Researcher: The target is the MbtH protein from Pseudonocardiaceae: MNTMTRFLRTEQTMAFPHGRLIASHDGVNFVLAPDGWDRLAGARPRHAMLVSREDAEDWCEREGWDLHLLDEVPATS

The starting antibody Fv, numbered sequentially along each chain, is: VH: QVQLVQSGAEVKKPGASVKVSCKASGYTFTRDRMNWMRQAPGQGLEWMGWINPRNRRTTYADKFQGRVTFTLDTSISTAYMELSRLRSDDTAVYYCARLVLRPTSSYSYWGQGTLVTVSS VL: DVVMTQSPLSLPVTLGQPASISCRSSQSLLYLTGHNSLHWYLQKPGQSPQLLIYLASNRASGVPDRFSGSGSGTDFTLKISRVEAEDVGVYYCMQRLSKLATFGQGTKLEIK

Predicted complex (target, then binder):
Amino acid sequence: MNTMTRFLRTEQTMAFPHGRLIASHDGVNFVLAPDGWDRLAGARPRHAMLVSREDAEDWCEREGWDLHLLDEVPATS
Amino acid sequence: QVQLVQSGAEVKKPGASVKVSCKASGYTFTRDRMNWMRQAPGQGLEWMGWINPRNRRTTYADKFQGRVTFTLDTSISTAYMELSRLRSDDTAVYYCARLVLRPTSSYSYWGQGTLVTVSS
Amino acid sequence: DVVMTQSPLSLPVTLGQPASISCRSSQSLLYLTGHNSLHWYLQKPGQSPQLLIYLASNRASGVPDRFSGSGSGTDFTLKISRVEAEDVGVYYCMQRLSKLATFGQGTKLEIK
């Protein structure tokens, strides 16, 4: 099954001035939260922008996350 | 060589607080999350949460939310776990452990443990 | 929460014989990479836990090749091909997929 993992960044808010990071695969979406990847119940946020793997890595470094977390997205829904 | 050295054993009364330290050496302290586990006498291991030294973010297991606080002093590469409103069932050995995402994605290094005894 | 169930909880073994420990999770431990968030620890008497196997099947540094891990998804196995006296202790499986880390109950391995 060839389904690409996509990374997205949500728009800025007061609570998240650099947005949040989303991983999307096969119709399932996860948001990066303090305790790891949290599954989103519904569709991803409407204004989330696709970002490259490299952009997601840069975001992690800027926001104080280990970029290796990008390899720890759960496979199951 | 990676080493995590914890503070000594503590005896506390119910209702008190305890603060356990974990001094790290042999790696870049600010790179990896520090985790805390405990093990009651004769029981299995229980995860309490972690703190990220890079951004100070924390996650606490639900069981301990509201009673546990993780802090850091990066100038001396030391992590702290404070548990308040102690009960007799908080008697346990408390461990710090370094999360290493590459290569293991696991707790590769552990402190020696700190016995906390809570009794009347 | 992900529940980790080990079997057996007590494992007496004759020196030089094989041993096998099962770990089952209440949900799949797969990452999108195909790796499993399943790790094995040994706690020898009077010691802190030490990592034996990471990501289901990889031996940690310094771990003898008589230890091997296998499995995927929800069912995992740790095998010791020939038990030695130094292998005595409690074995734990652990997962940290996306939320709370959880440990199995432990399997106490003893020489009979």

Modeller: All structures, and all verdicts on whether an edit helps or harms binding, are computed rather than measured.

Researcher: What does VH N52G do in CDR-H2?

Modeller: The modelled interaction gets weaker. VH Asn52 hydrogen-bonds to the backbone of target Gly64, whereas the glycine candidate has no reliable pose. Losing the amide and loosening the loop may both contribute.

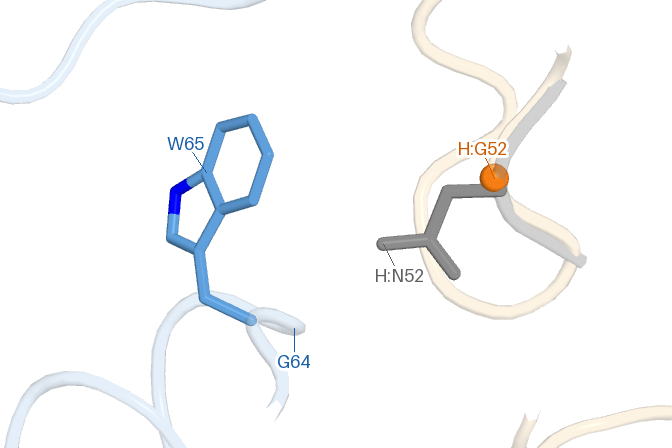
VH N52G is overlaid on the earlier pose, with the old side chain gray, the new residue orange and target Gly64 and Trp65 blue. Throughout, dashed lines are the polar contacts of just the one model drawn; the text counts only contacts that most of the models share.

Researcher: And VL S98W, in CDR-L3?

Modeller: It weakens the modelled interaction. VL Ser98 only grazes target Asp35, Gly36, Trp37 and Pro74. With tryptophan the binder cannot be placed confidently, perhaps because the indole is too bulky here.

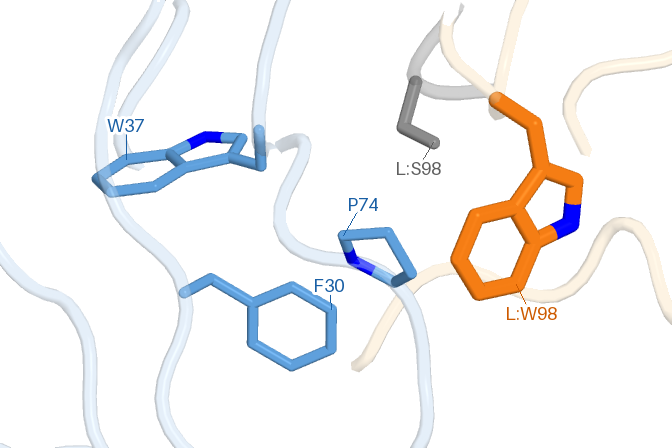
VL S98W is shown with target Phe30, Trp37 and Pro74.

Researcher: What about VL S98Y?

Modeller: Again the modelled interaction is weaker, so the start remains the running best. Serine's glancing contacts give way to an uncertain pose. A ring tipped with a hydroxyl may be hard to accommodate.

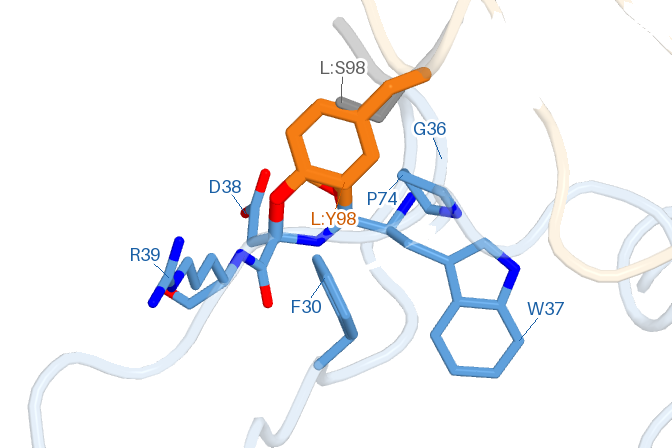
VL S98Y appears with target residues including Trp37, Asp38 and Pro74.

Researcher: How does VH R54Q fare in CDR-H2?

Modeller: The modelled interaction weakens. VH Arg54 rests against target Gly64, and glutamine yields no dependable pose. The edit removes a positive charge near an acidic stretch of the target, which could explain the loss.

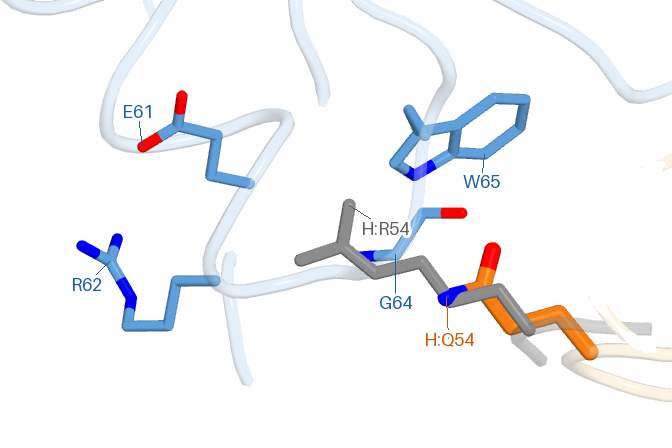
VH R54Q is shown with target Glu61, Arg62, Gly64 and Trp65.

Researcher: What comes of VH R57Y + VL S98F?

Modeller: The modelled interaction gets stronger, and this candidate becomes the running best. In CDR-H2, VH Arg57 lies against target Trp65, while the tyrosine meets target Pro34. VL Phe98 settles against target Pro74, which serine only brushes. Aromatic rings often pack well on proline, but neither edit is tested alone, so neither can claim the gain.

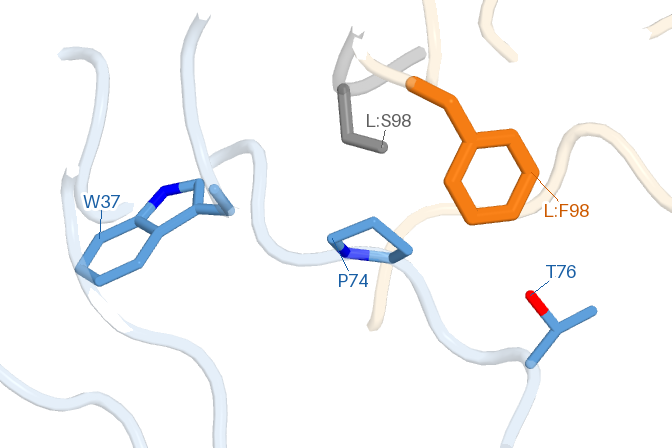
VL S98F is drawn with target Trp37, Pro74 and Thr76.

Researcher: On that background, what about VH N55L + VL Y31H?

Modeller: The modelled interaction becomes much weaker. In the running best, VH Asn55 in CDR-H2 just reaches target Trp65, and VL Tyr31 in CDR-L1 leans on target Glu72. The candidate has no trustworthy pose. Either the lost amide or the smaller ring could be responsible.

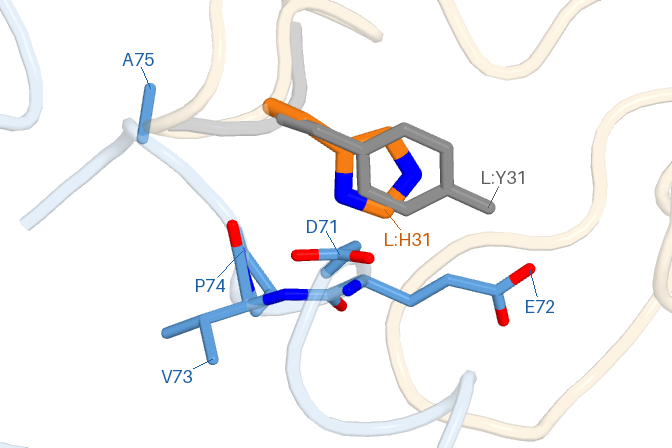
VL Y31H is laid onto the earlier pose beside target Asp71 through Ala75.

Researcher: And VL Y31P by itself?

Modeller: That greatly weakens the modelled interaction. The tyrosine ring against target Glu72 is gone, and no clear pose emerges. Proline also restricts the backbone, which might disturb the hydrogen bonds that neighbouring VL residues make to the target.

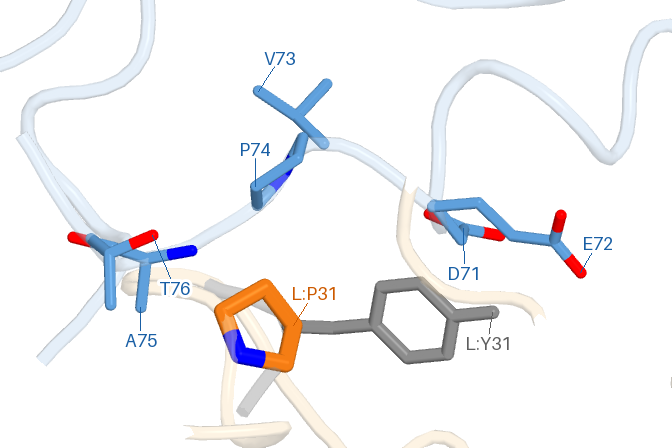
VL Y31P is superposed on the earlier pose with target Asp71 through Thr76.

Researcher: What happens with VH L101N + VL L30I?

Modeller: The modelled interaction is far weaker. VH Leu101 in CDR-H3 nestles against target Asp66, His68 and Leu69, while VL Leu30 in CDR-L1 shares a backbone hydrogen bond with target Ala75. The candidate's placement is uncertain. Polar asparagine may spoil the packing, or beta-branched isoleucine may strain the backbone; their effects cannot be separated.

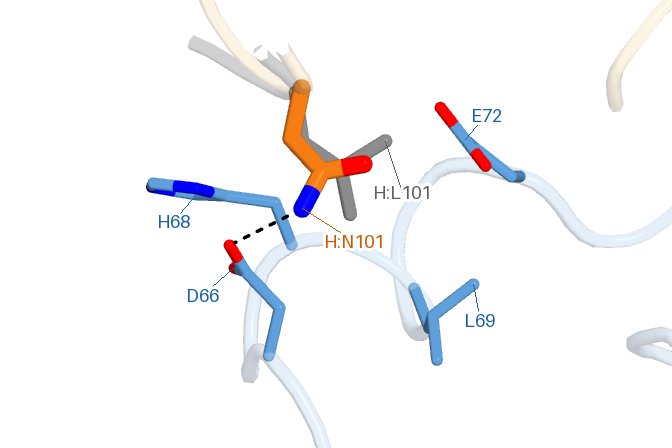
VH L101N is shown with target Asp66, His68, Leu69 and Glu72.

Researcher: What does VH R102K do in CDR-H3?

Modeller: It strengthens the modelled interaction and joins the running best. VH Arg102 contacts target His68 and forms a salt bridge with target Asp71; lysine keeps only the histidine contact. Elsewhere, VH Arg31 gains a salt bridge to target Glu61, VH Trp50 packs against target Trp65, and VH Asn55 hydrogen-bonds to the backbone of target Glu63. The shorter side chain may let VH settle differently.

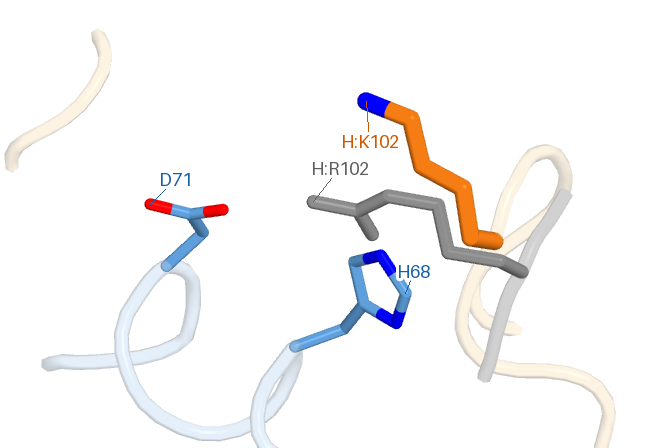
VH R102K appears with target His68 and Asp71.

Researcher: How about VH N52Q?

Modeller: The modelled interaction gets weaker. Asparagine's hydrogen bond to the backbone of target Gly64 disappears, and glutamine finds no lasting partner. The contacts just gained by VH Arg31, Trp50 and Asn55 go too, suggesting that the longer amide shifts this part of the interface.

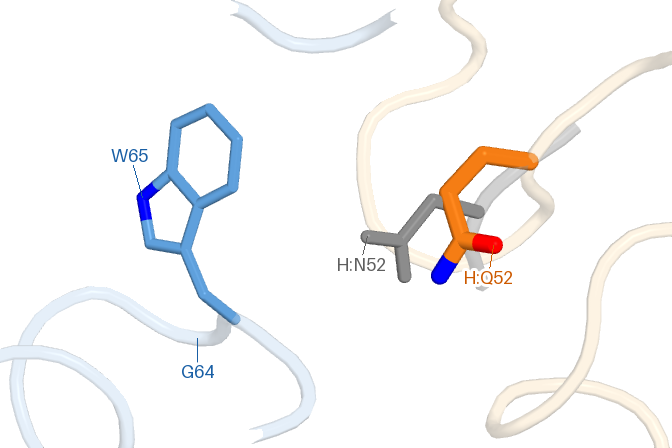
VH N52Q is drawn with target Gly64 and Trp65.

Researcher: And VL R96H, in CDR-L3?

Modeller: A much weaker modelled interaction results. VL Arg96 forms a salt bridge with target Glu72, and the histidine candidate lacks a reliable pose. Histidine is shorter and mostly neutral, so it probably cannot sustain that pairing.

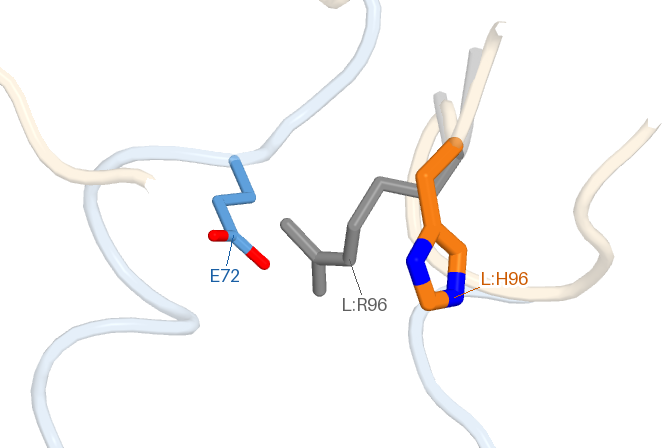
VL R96H is shown with target Glu72.

Researcher: What is the effect of VL Y31F + VL K99R?

Modeller: Together they weaken the modelled interaction. VL Phe31 still lies against target Glu72. In CDR-L3, VL Arg99 keeps lysine's salt bridges to target Asp35 and Asp38 and adds packing against the latter. These local contacts don't explain the decline, though the distant bridge from VH Arg31 to target Glu61 is lost.

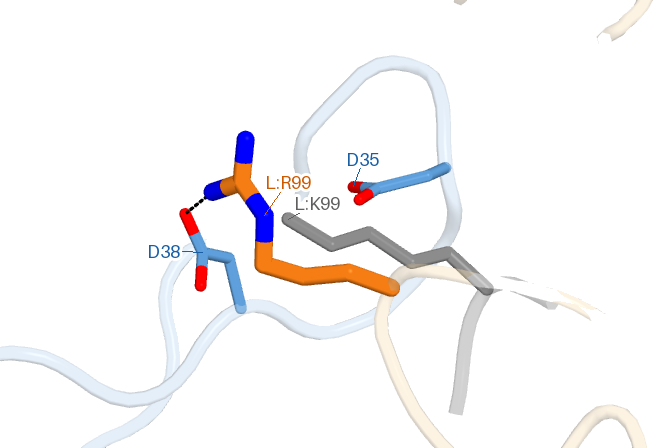
VL K99R appears with target Asp35 and Asp38.

Researcher: What about VH L101W?

Modeller: The modelled interaction gets far weaker. Leucine fits against target Asp66, His68, Leu69 and Glu72, whereas tryptophan only skims Glu72. VH Arg31, Trp50 and Ser105 also lose their respective contacts with target Glu61, Trp65 and Glu72. The large ring seems to displace the binder.

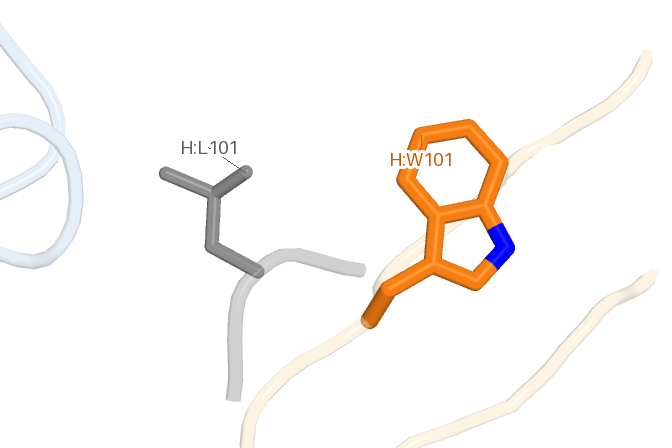
VH L101W is shown with the old binder laid onto the new pose and no target residue near enough to draw.

Researcher: How does VL L32G fare in CDR-L1?

Modeller: It leaves the modelled interaction much weaker. VL Leu32 touches target Thr5, His25, Val73, Pro74 and Ala75, and its backbone hydrogen-bonds to that of Val73. With glycine the pose is unresolved, plausibly because the packing is gone and the backbone is freer to move.

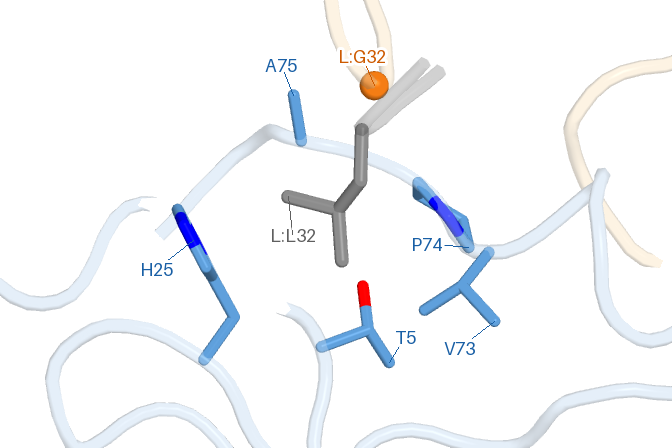
VL L32G is overlaid on the earlier pose with target Thr5, His25 and Val73 through Ala75.

Researcher: And VL Y31L?

Modeller: The modelled interaction weakens sharply. Leucine still contacts target Glu72, and new packing appears between VH Trp50 and target Pro34 and between VL Leu30 and target Ala75. However, VL Lys99 loses its salt bridge to target Asp35. Those changes don't readily account for so large a drop.

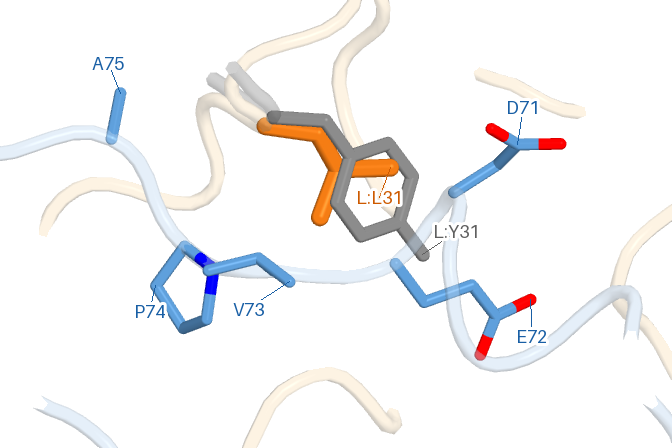
VL Y31L is drawn with target Asp71 through Ala75.

Researcher: What does VL L97W do in CDR-L3?

Modeller: It makes the modelled interaction far weaker. VL Leu97 sits against target Pro74, and tryptophan gives no convincing pose. There may be too little room beside that proline for an indole.

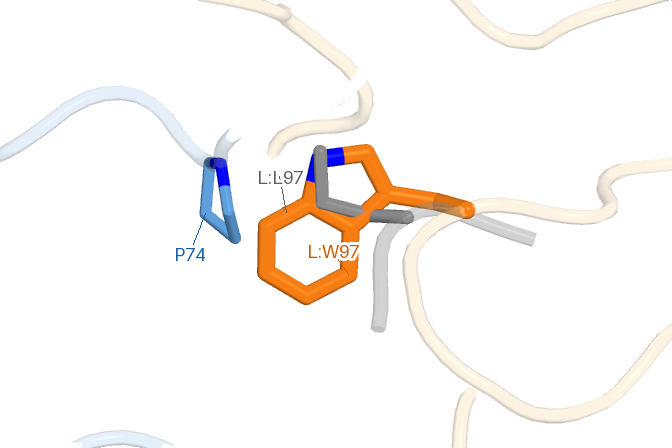
VL L97W is shown with target Pro74.

Researcher: What happens with VH K102I?

Modeller: The modelled interaction is weaker, so lysine stays. Both side chains rest on target His68, leaving the contacts with no explanation to offer. Lysine's positive charge may suit the acidic surroundings even without a salt bridge.

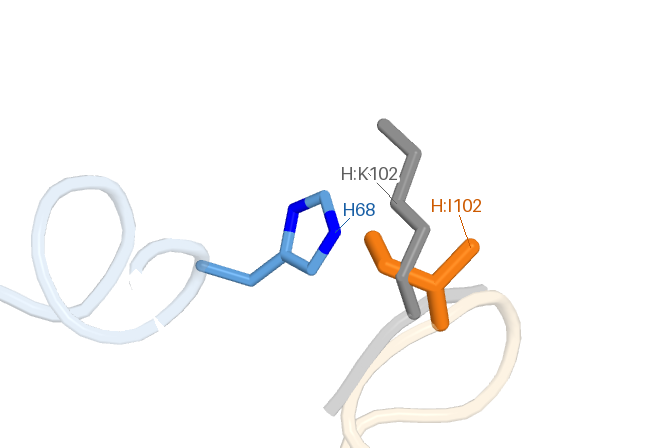
VH K102I appears with target His68.

Researcher: How about VL L32T?

Modeller: The modelled interaction gets stronger, making this the running best. Threonine keeps the packing against target His25, Val73 and Ala75 and the backbone bond to Val73. It gives up target Pro74 but hydrogen-bonds to target Thr5, a polar match that may explain the gain.

Elsewhere, VH Tyr57 picks up target Asp35 and VL Lys99 picks up target Gly36, while VH Arg31, Trp50 and Asn52 lose their respective contacts with target Glu61, Trp65 and Gly64.

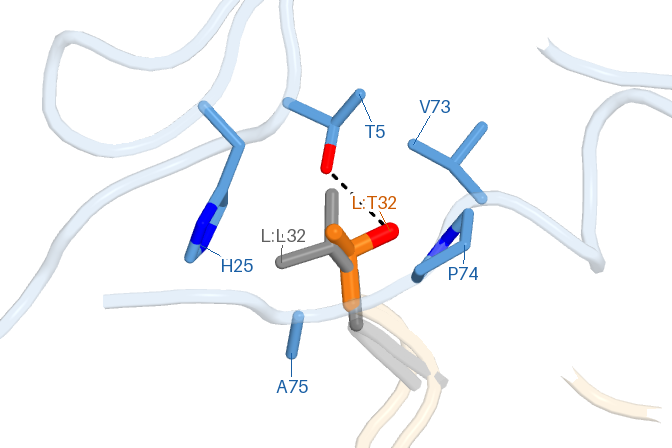
VL L32T is shown with target Thr5, His25 and Val73 through Ala75.

Researcher: Which candidate is best overall?

Modeller: The one carrying VH R57Y + VH R102K + VL L32T + VL S98F. Its modelled interaction is much stronger than the start's, and its interface is predicted with confidence. Its sequence is: VH: QVQLVQSGAEVKKPGASVKVSCKASGYTFTRDRMNWMRQAPGQGLEWMGWINPRNRYTTYADKFQGRVTFTLDTSISTAYMELSRLRSDDTAVYYCARLVLKPTSSYSYWGQGTLVTVSS VL: DVVMTQSPLSLPVTLGQPASISCRSSQSLLYTTGHNSLHWYLQKPGQSPQLLIYLASNRASGVPDRFSGSGSGTDFTLKISRVEAEDVGVYYCMQRLFKLATFGQGTKLEIK

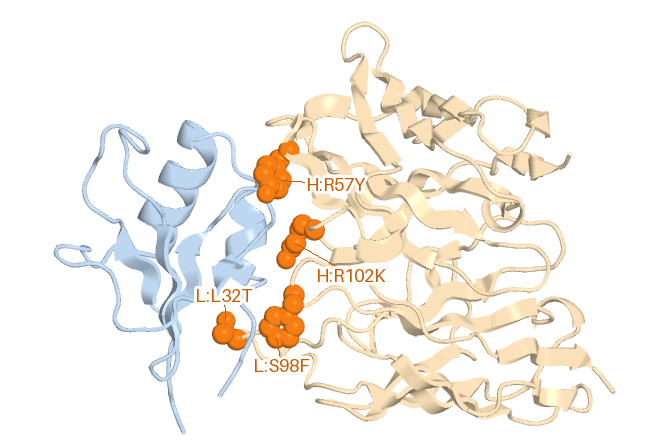
The whole final complex shows the target in pale blue and the binder in pale orange, with side chains that differ from the start as orange spheres.

Researcher: What does this target want from a binder?

Modeller: The predictions favor positive side chains facing its acidic loops: VL Arg96 at target Glu72, VL Lys99 at target Asp35 and Asp38, and VH Arg54, which pairs with target Asp66 in the final complex. Not every salt bridge is needed, since lysine outranks arginine at VH 102 without bridging to target Asp71.

They also favor closely fitted packing: VH Leu101 against target Asp66, His68 and Leu69, VL Leu97 against target Pro74, and VL Tyr31 against target Glu72. The rings of VH Tyr57 and VL Phe98 meet target Pro34 and Pro74, though they are supported only as a pair. CDR-L1 holds the target backbone at Val73 and Ala75, and at VL 32 a small side chain that both packs and hydrogen-bonds does best.

The predictions argue against tryptophan at VH 101, VL 97 or VL 98, tyrosine as a lone edit at VL 98, glycine at VL 32, glycine or glutamine at VH 52, and proline or leucine at VL 31. They likewise disfavor giving up the positive charge at VH 54, VH 102 or VL 96.